# Mutating a minibinder against Leptospira yasudae hemagglutinin

Target, hemagglutinin from Leptospira yasudae (possibly a single domain): MFRRLVVGSSTPSTSNSKQNDSQYFRIGGSISGLPSGANLTLAVNGTDQTIFNTGGPFLFPFPYPDRTSYVISVLSSPPGYTCSVTANANGSIQGANATSTIIICTSP

Starting minibinder: LSIKLTKELKKFFKEVIKKLKNLPPGEYEIEYIDKNGYYYLFELRSGEPAILYIFDKNGKPLLAIVVPPTDNNQKVAAEVLESVLKELEQ

Co-folded model of the target and the binder:
Amino acid sequence: MFRRLVVGSSTPSTSNSKQNDSQYFRIGGSISGLPSGANLTLAVNGTDQTIFNTGGPFLFPFPYPDRTSYVISVLSSPPGYTCSVTANANGSIQGANATSTIIICTSP
Amino acid sequence: LSIKLTKELKKFFKEVIKKLKNLPPGEYEIEYIDKNGYYYLFELRSGEPAILYIFDKNGKPLLAIVVPPTDNNQKVAAEVLESVLKELEQ
């Protein structure tokens, strides 16, 4: 069992990250009705499973090539809530982060 | 939650939580590769979401956990990871 702890900034090499980011974008949207601390599990194209615990604007933490077609879905709602994608569940990246998807959580 | 708790995943979660509670405020990157080639990564950076990632041996994401940035990032990240670990133990 082997662990490595790295402390400090990951890079003084910000110039390289600028070049590497020019062809890739992120996918996200907004979450309404999710109380802080409630765990909501979302997916992109049935994969890239990601837990979000706070409402408001969100981004999946993975980069996607420009023109990627996507479908955002709810894999698991927190206990006591029903969360669903109410708008723009699918779309494509068009030269910028794709953030139009709306997810609403309600408590029955 | 659809992902199943493994011995290695549980151990990584517990180690990250312990470090976040005991380390001074700062930026951290904690990583581990288990015997099956699975890659575990936690990143904490100022002004950015804290993220825990799990990848299989082929680099495919199995799970990510995104914790939005707050003025108390380390404490909040530890609390979120504890909550997720509890759900996985169910």

All structures and binding outcomes here come from computation, not measurement.

## Y40W

Binder Tyr40, in strand 2, has no lasting contact with the target. The Y40W mutant is a better predicted binder and becomes the incumbent. Trp40 makes no lasting contact either, but the binder repositions. Its Tyr53 gains a hydrogen bond to the target's Pro61 backbone and its Val80 meets target Ile51, while some contacts of binder Leu1, Ser2 and Val66 lapse. The larger ring probably acts indirectly.

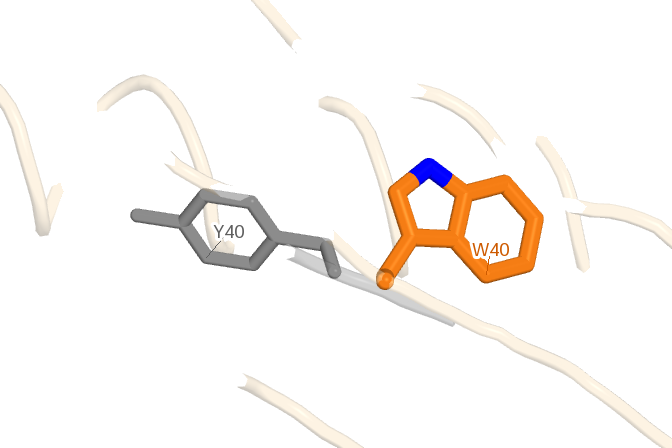
Y40W, with the old side chain gray and the new one orange; target residues, blue in close-ups, are too distant to appear. Only one of the repeated predictions is pictured each time, with dashes for its possible hydrogen bonds; the discussion ignores those that don't recur across predictions.

## I51T and V66D

Binder Ile51, in strand 3, rests against target Pro61. Val66, in binder strand 4, pairs its backbone with target Ile51 and touches Phe52 and Pro61. Predicted binding is greatly reduced, and no reliable pose emerges. Putting polar groups, one of them charged, against a hydrophobic patch is probably costly.

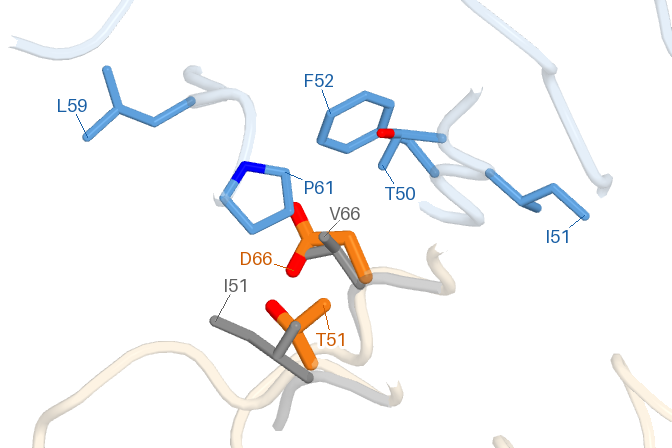
I51T and V66D overlaid on the incumbent's pose, near target Ile51, Phe52 and Pro61.

## I51M and V66L

The same two binder residues, which share target Pro61, now receive other hydrophobic side chains. The calculation strongly disfavors this mutant. In an altered pose, Met51 only grazes Pro61, although Leu66 keeps valine's contacts and adds a backbone bond to target Asn53. Shape may matter here as well as hydrophobicity, but neither mutation is tested alone.

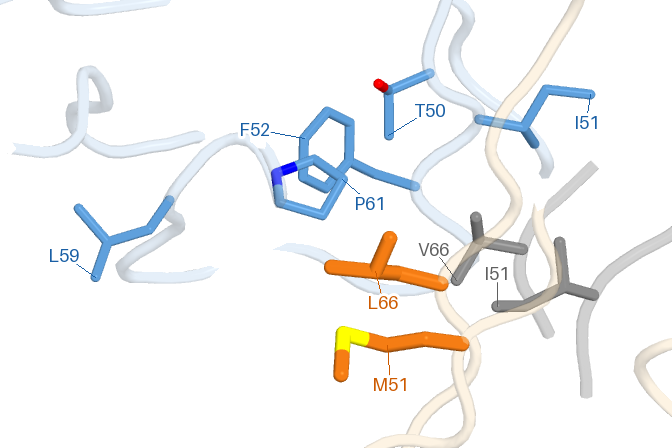
I51M and V66L beside target Ile51, Phe52 and Pro61.

## Y53R and A64D

Binder Tyr53, in strand 3, lies against target Pro61 and Phe62 and hydrogen-bonds to the Pro61 backbone. Ala64, in strand 4, pairs with the target backbone at Gln49 and Ile51 and touches Thr50 and Phe62. The mutant is far inferior by the score. Arg53 retains only Phe62, while Asp64 keeps the pairing but trades Phe62 for Pro61. Charges seem ill suited to this largely nonpolar surface.

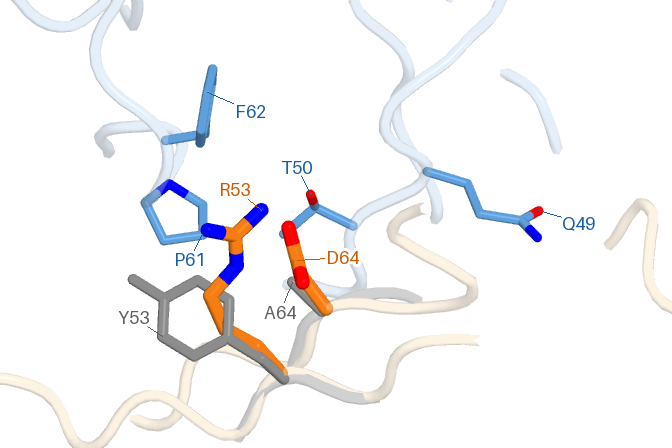
Y53R and A64D with target Gln49, Thr50, Pro61 and Phe62.

## S2N

Ser2, in the binder's N-terminal loop, hydrogen-bonds through its backbone to target Gln49. Predicted binding is essentially unchanged, so the incumbent stays. Asn2 makes the same bond, as expected of an interaction that needs no particular side chain.

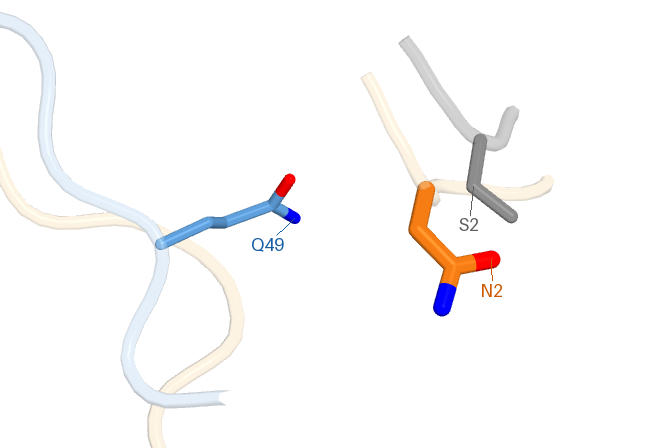
S2N next to target Gln49.

## V67A

Binder Val67, in strand 4, only brushes target Asn53. The mutant scores about level with the incumbent and is not kept. Ala67 also brushes Asn53, and new contacts to that residue from binder Val66, Pro68 and Val80 bring no net gain. Valine's extra bulk appears dispensable.

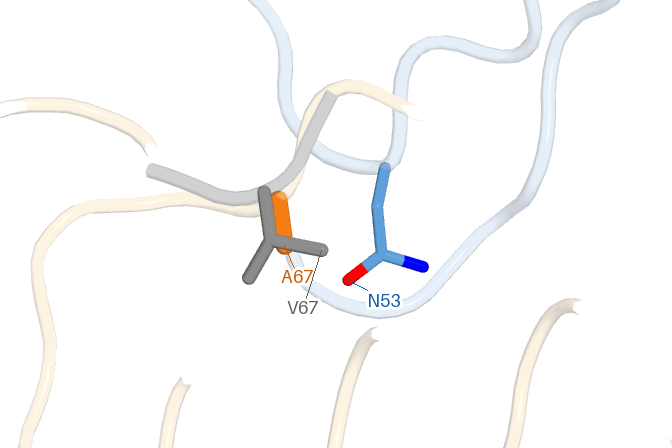
V67A near target Asn53.

## A64G

This mutation removes the methyl group that binder Ala64 holds against target Thr50 and Phe62. The result is a poorer predicted binder. Gly64 preserves the backbone pairing but loses both side-chain contacts. The binder resettles, gaining hydrogen bonds to target Asp48 and Asn53 and losing those to Pro61 and Asn39. The methyl probably fills a small space, and glycine also tends to destabilize strands.

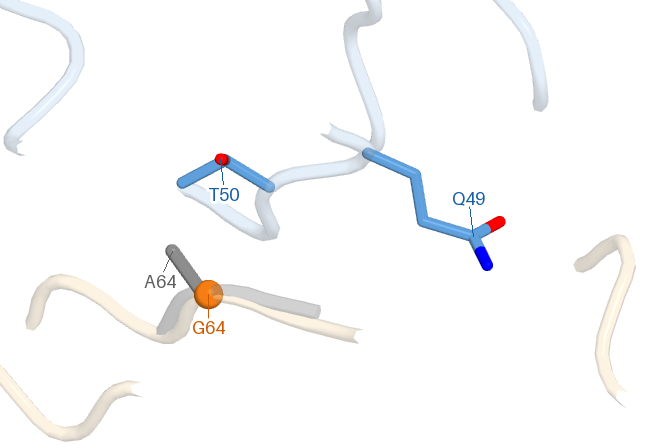
A64G with target Gln49 and Thr50.

## K60M

Binder Lys60, in a loop, makes glancing contact with target Thr47. The calculation disfavors the mutant. Met60 does not engage the target, and binder Tyr53 loses its hydrogen bond to target Pro61. That loss may contribute, though its link to the mutation is unclear.

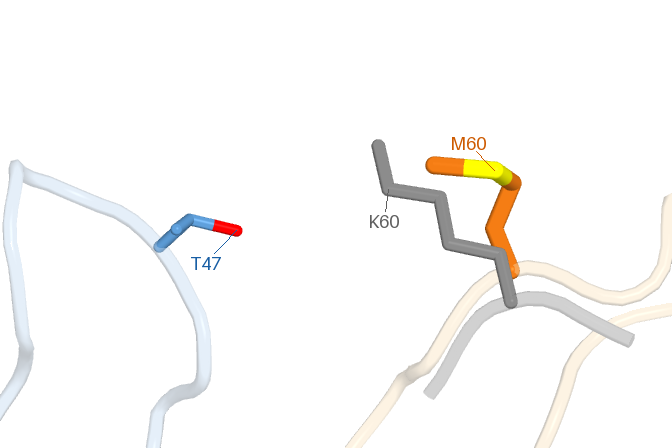
K60M near target Thr47.

## E29Q and V66T

Binder Glu29, in strand 1, has no regular target partner, whereas Val66 meets target Ile51, Phe52 and Pro61. Predicted binding drops sharply. The pose changes and Gln29 remains uninvolved, while Thr66 holds the backbone bond and Pro61 but loses Phe52. Swapping a methyl for a hydroxyl plausibly weakens hydrophobic packing, though E29Q may share the blame.

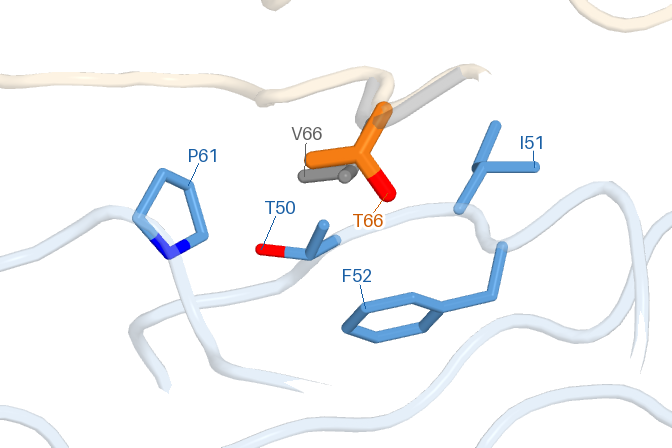
V66T with target Thr50, Ile51, Phe52 and Pro61.

## Y39M and L63Q

Binder Tyr39, in strand 2, skims target Phe2, and Leu63, in strand 4, lies against target Gln49 and Ile51. This mutant is a much poorer predicted binder, and the model cannot place it reliably. A polar glutamine may be a poor cover for target Ile51, although losing the tyrosine could also matter.

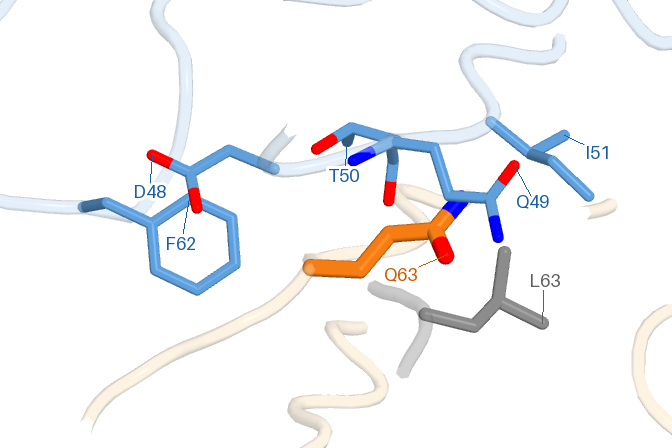
L63Q overlaid on the incumbent's pose, near target Gln49, Thr50 and Ile51.

## Y39K and A64K

Lysines replace binder Tyr39, at the fringe near target Phe2, and Ala64, tucked against target Thr50 and Phe62. By the score, the mutant is greatly inferior. No trustworthy pose is found. A long, charged side chain probably cannot fit where alanine sits, though Y39K is not assessed separately.

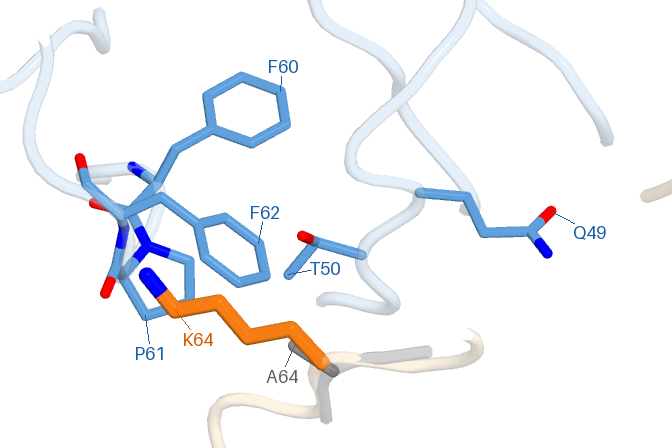
A64K overlaid on the incumbent's pose, near target Thr50, Pro61 and Phe62.

## G59N

Gly59 sits in a binder loop without a persistent target contact. The calculation has no real preference, and the incumbent stands. Asn59 reaches target Phe2, but this peripheral contact apparently adds little.

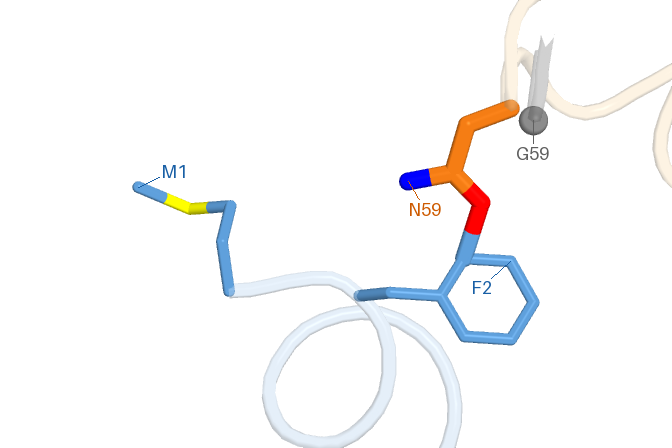
G59N beside target Met1 and Phe2.

## Y53F and L63K

Binder Tyr53 covers target Pro61 and Phe62 and hydrogen-bonds to the former, while Leu63 contacts target Gln49 and Ile51. Predicted binding is severely reduced, with no dependable pose. Phenylalanine lacks the hydrogen-bonding hydroxyl, and lysine brings charge to a hydrophobic contact. Either could be responsible.

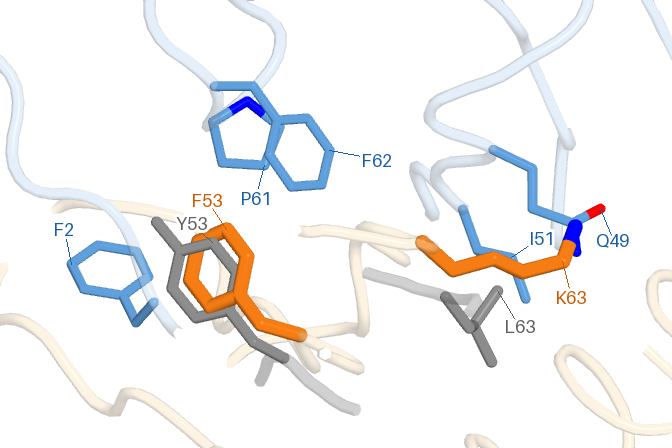
Y53F and L63K overlaid on the incumbent's pose, near target Gln49, Ile51, Pro61 and Phe62.

## Y32G and I33K

Binder Tyr32 and Ile33, both in strand 1, have no sustained contact with the target. The mutant is superior by the score and becomes the incumbent, carrying Y40W with it. The binder's placement changes, yet neither Gly32 nor Lys33 engages the target. The contacts do not explain the gain, and neither mutation can be credited alone.

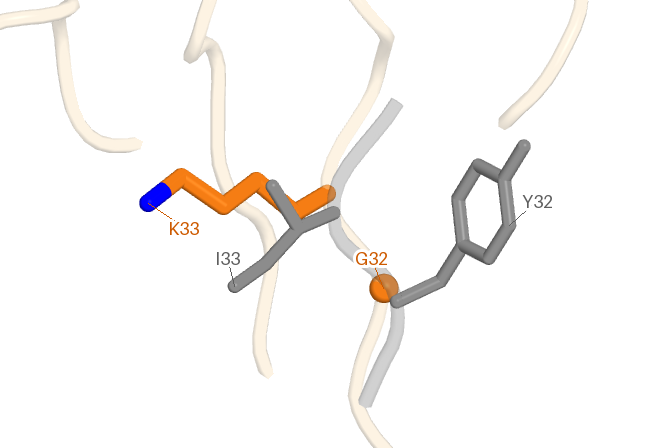
Y32G and I33K, with no target residue close enough to draw.

## K19L

Lys19, in the binder's first helix, has no settled target contact. Predicted binding is reduced. Leu19 has none either, but the binder moves, gaining some packing while its Ser2 and Tyr53 lose hydrogen bonds to target Gln49 and Pro61. The effect is presumably indirect.

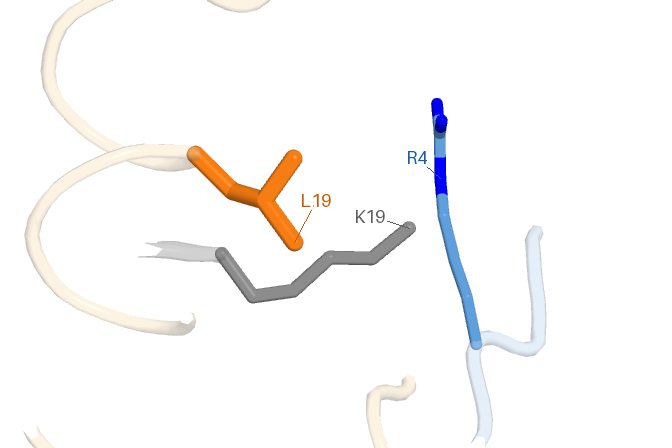
K19L with target Arg4.

## K35E

Binder Lys35 lies in a loop and has no consistent target partner. Reversing its charge leaves predicted binding about the same, and the mutation is dropped. Glu35 is equally unengaged, suggesting that charge matters little here.

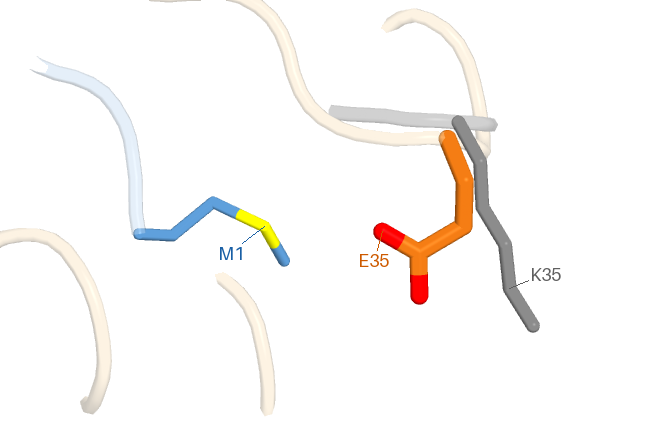
K35E with target Met1.

## L63K and A64K

These neighbors in binder strand 4 together contact target Gln49, Thr50, Ile51 and Phe62. The double lysine mutant is heavily disfavored by the calculation and has no credible pose. As with the earlier lysines at these positions, burying charge beside the paired strands is the likely problem.

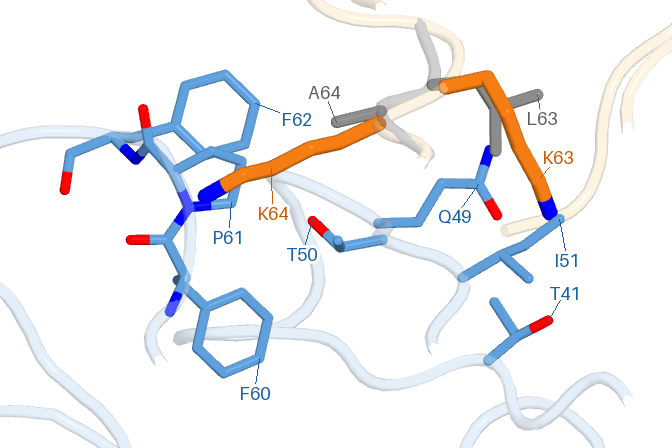
L63K and A64K overlaid on the incumbent's pose, near target Gln49, Thr50, Ile51 and Phe62.

## D71P

Binder Asp71, in the loop after strand 4, forms no lasting target contact. The score is effectively a tie, so the incumbent is retained. Pro71 also stays clear of the target, and the loop seems to tolerate its rigidity.

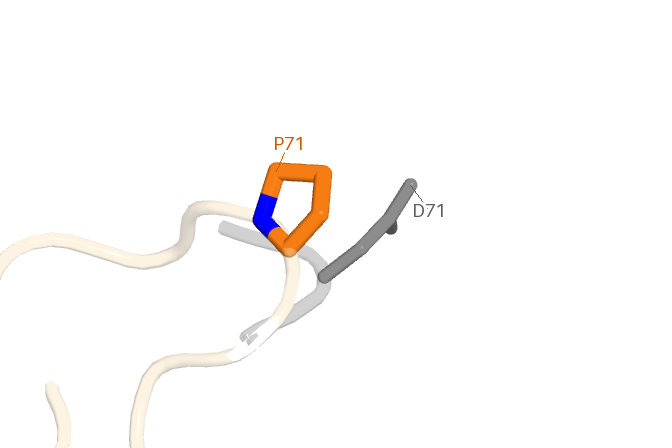
D71P, with no target residue near enough to show.

## The final design and what the target wants

The best design carries Y32G, I33K and Y40W. It is a better predicted binder than the start, with a confidently modelled interface.

Final sequence: LSIKLTKELKKFFKEVIKKLKNLPPGEYEIEGKDKNGYYWLFELRSGEPAILYIFDKNGKPLLAIVVPPTDNNQKVAAEVLESVLKELEQ

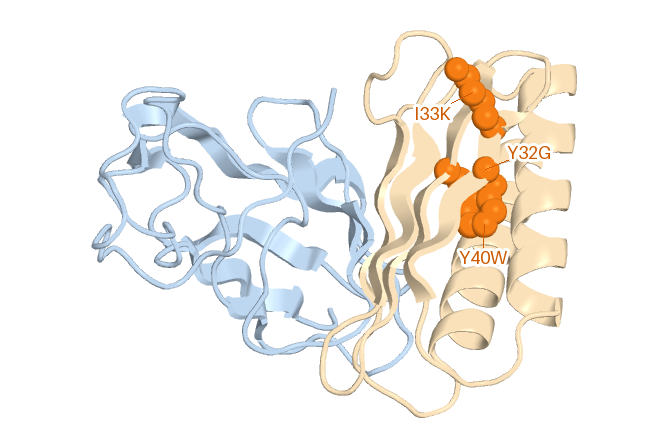
The final complex, with the target pale blue, the binder pale orange and the side chains that differ from the start as orange spheres.

The predictions favor a binder strand that pairs with the target backbone at Gln49 and Ile51, here through binder Ala64 and Val66, with a further backbone bond from Leu62 to target Gln49. Hydrophobic side chains surround this pairing. Binder Leu63, Ile65 and Val80 cover target Ile51, while binder Val66 meets target Phe52 and, together with binder Ile51, target Pro61. At the edges, binder Ser2 and Ser83 hydrogen-bond to target Gln49 and Asn39.

Binder position 64 appears to need a small nonpolar side chain, with alanine favored over glycine in a direct comparison. The calculations also support keeping leucine at 63, the β-branched hydrophobic residues at 51 and 66, and tyrosine at 53, whose ring spans target Pro61 and Phe62 while its hydroxyl reaches the backbone. Those preferences rest on double mutants and are less certain individually.

The predictions argue against charged or polar replacements in this core, and even the hydrophobic pair I51M and V66L fares badly. Binder positions 2, 35, 59, 67 and 71 tolerate the substitutions tried, whereas K19L and K60M reduce predicted binding. The favored mutations all lie outside direct contact, which suggests preserving the core and exploring the scaffold that positions it.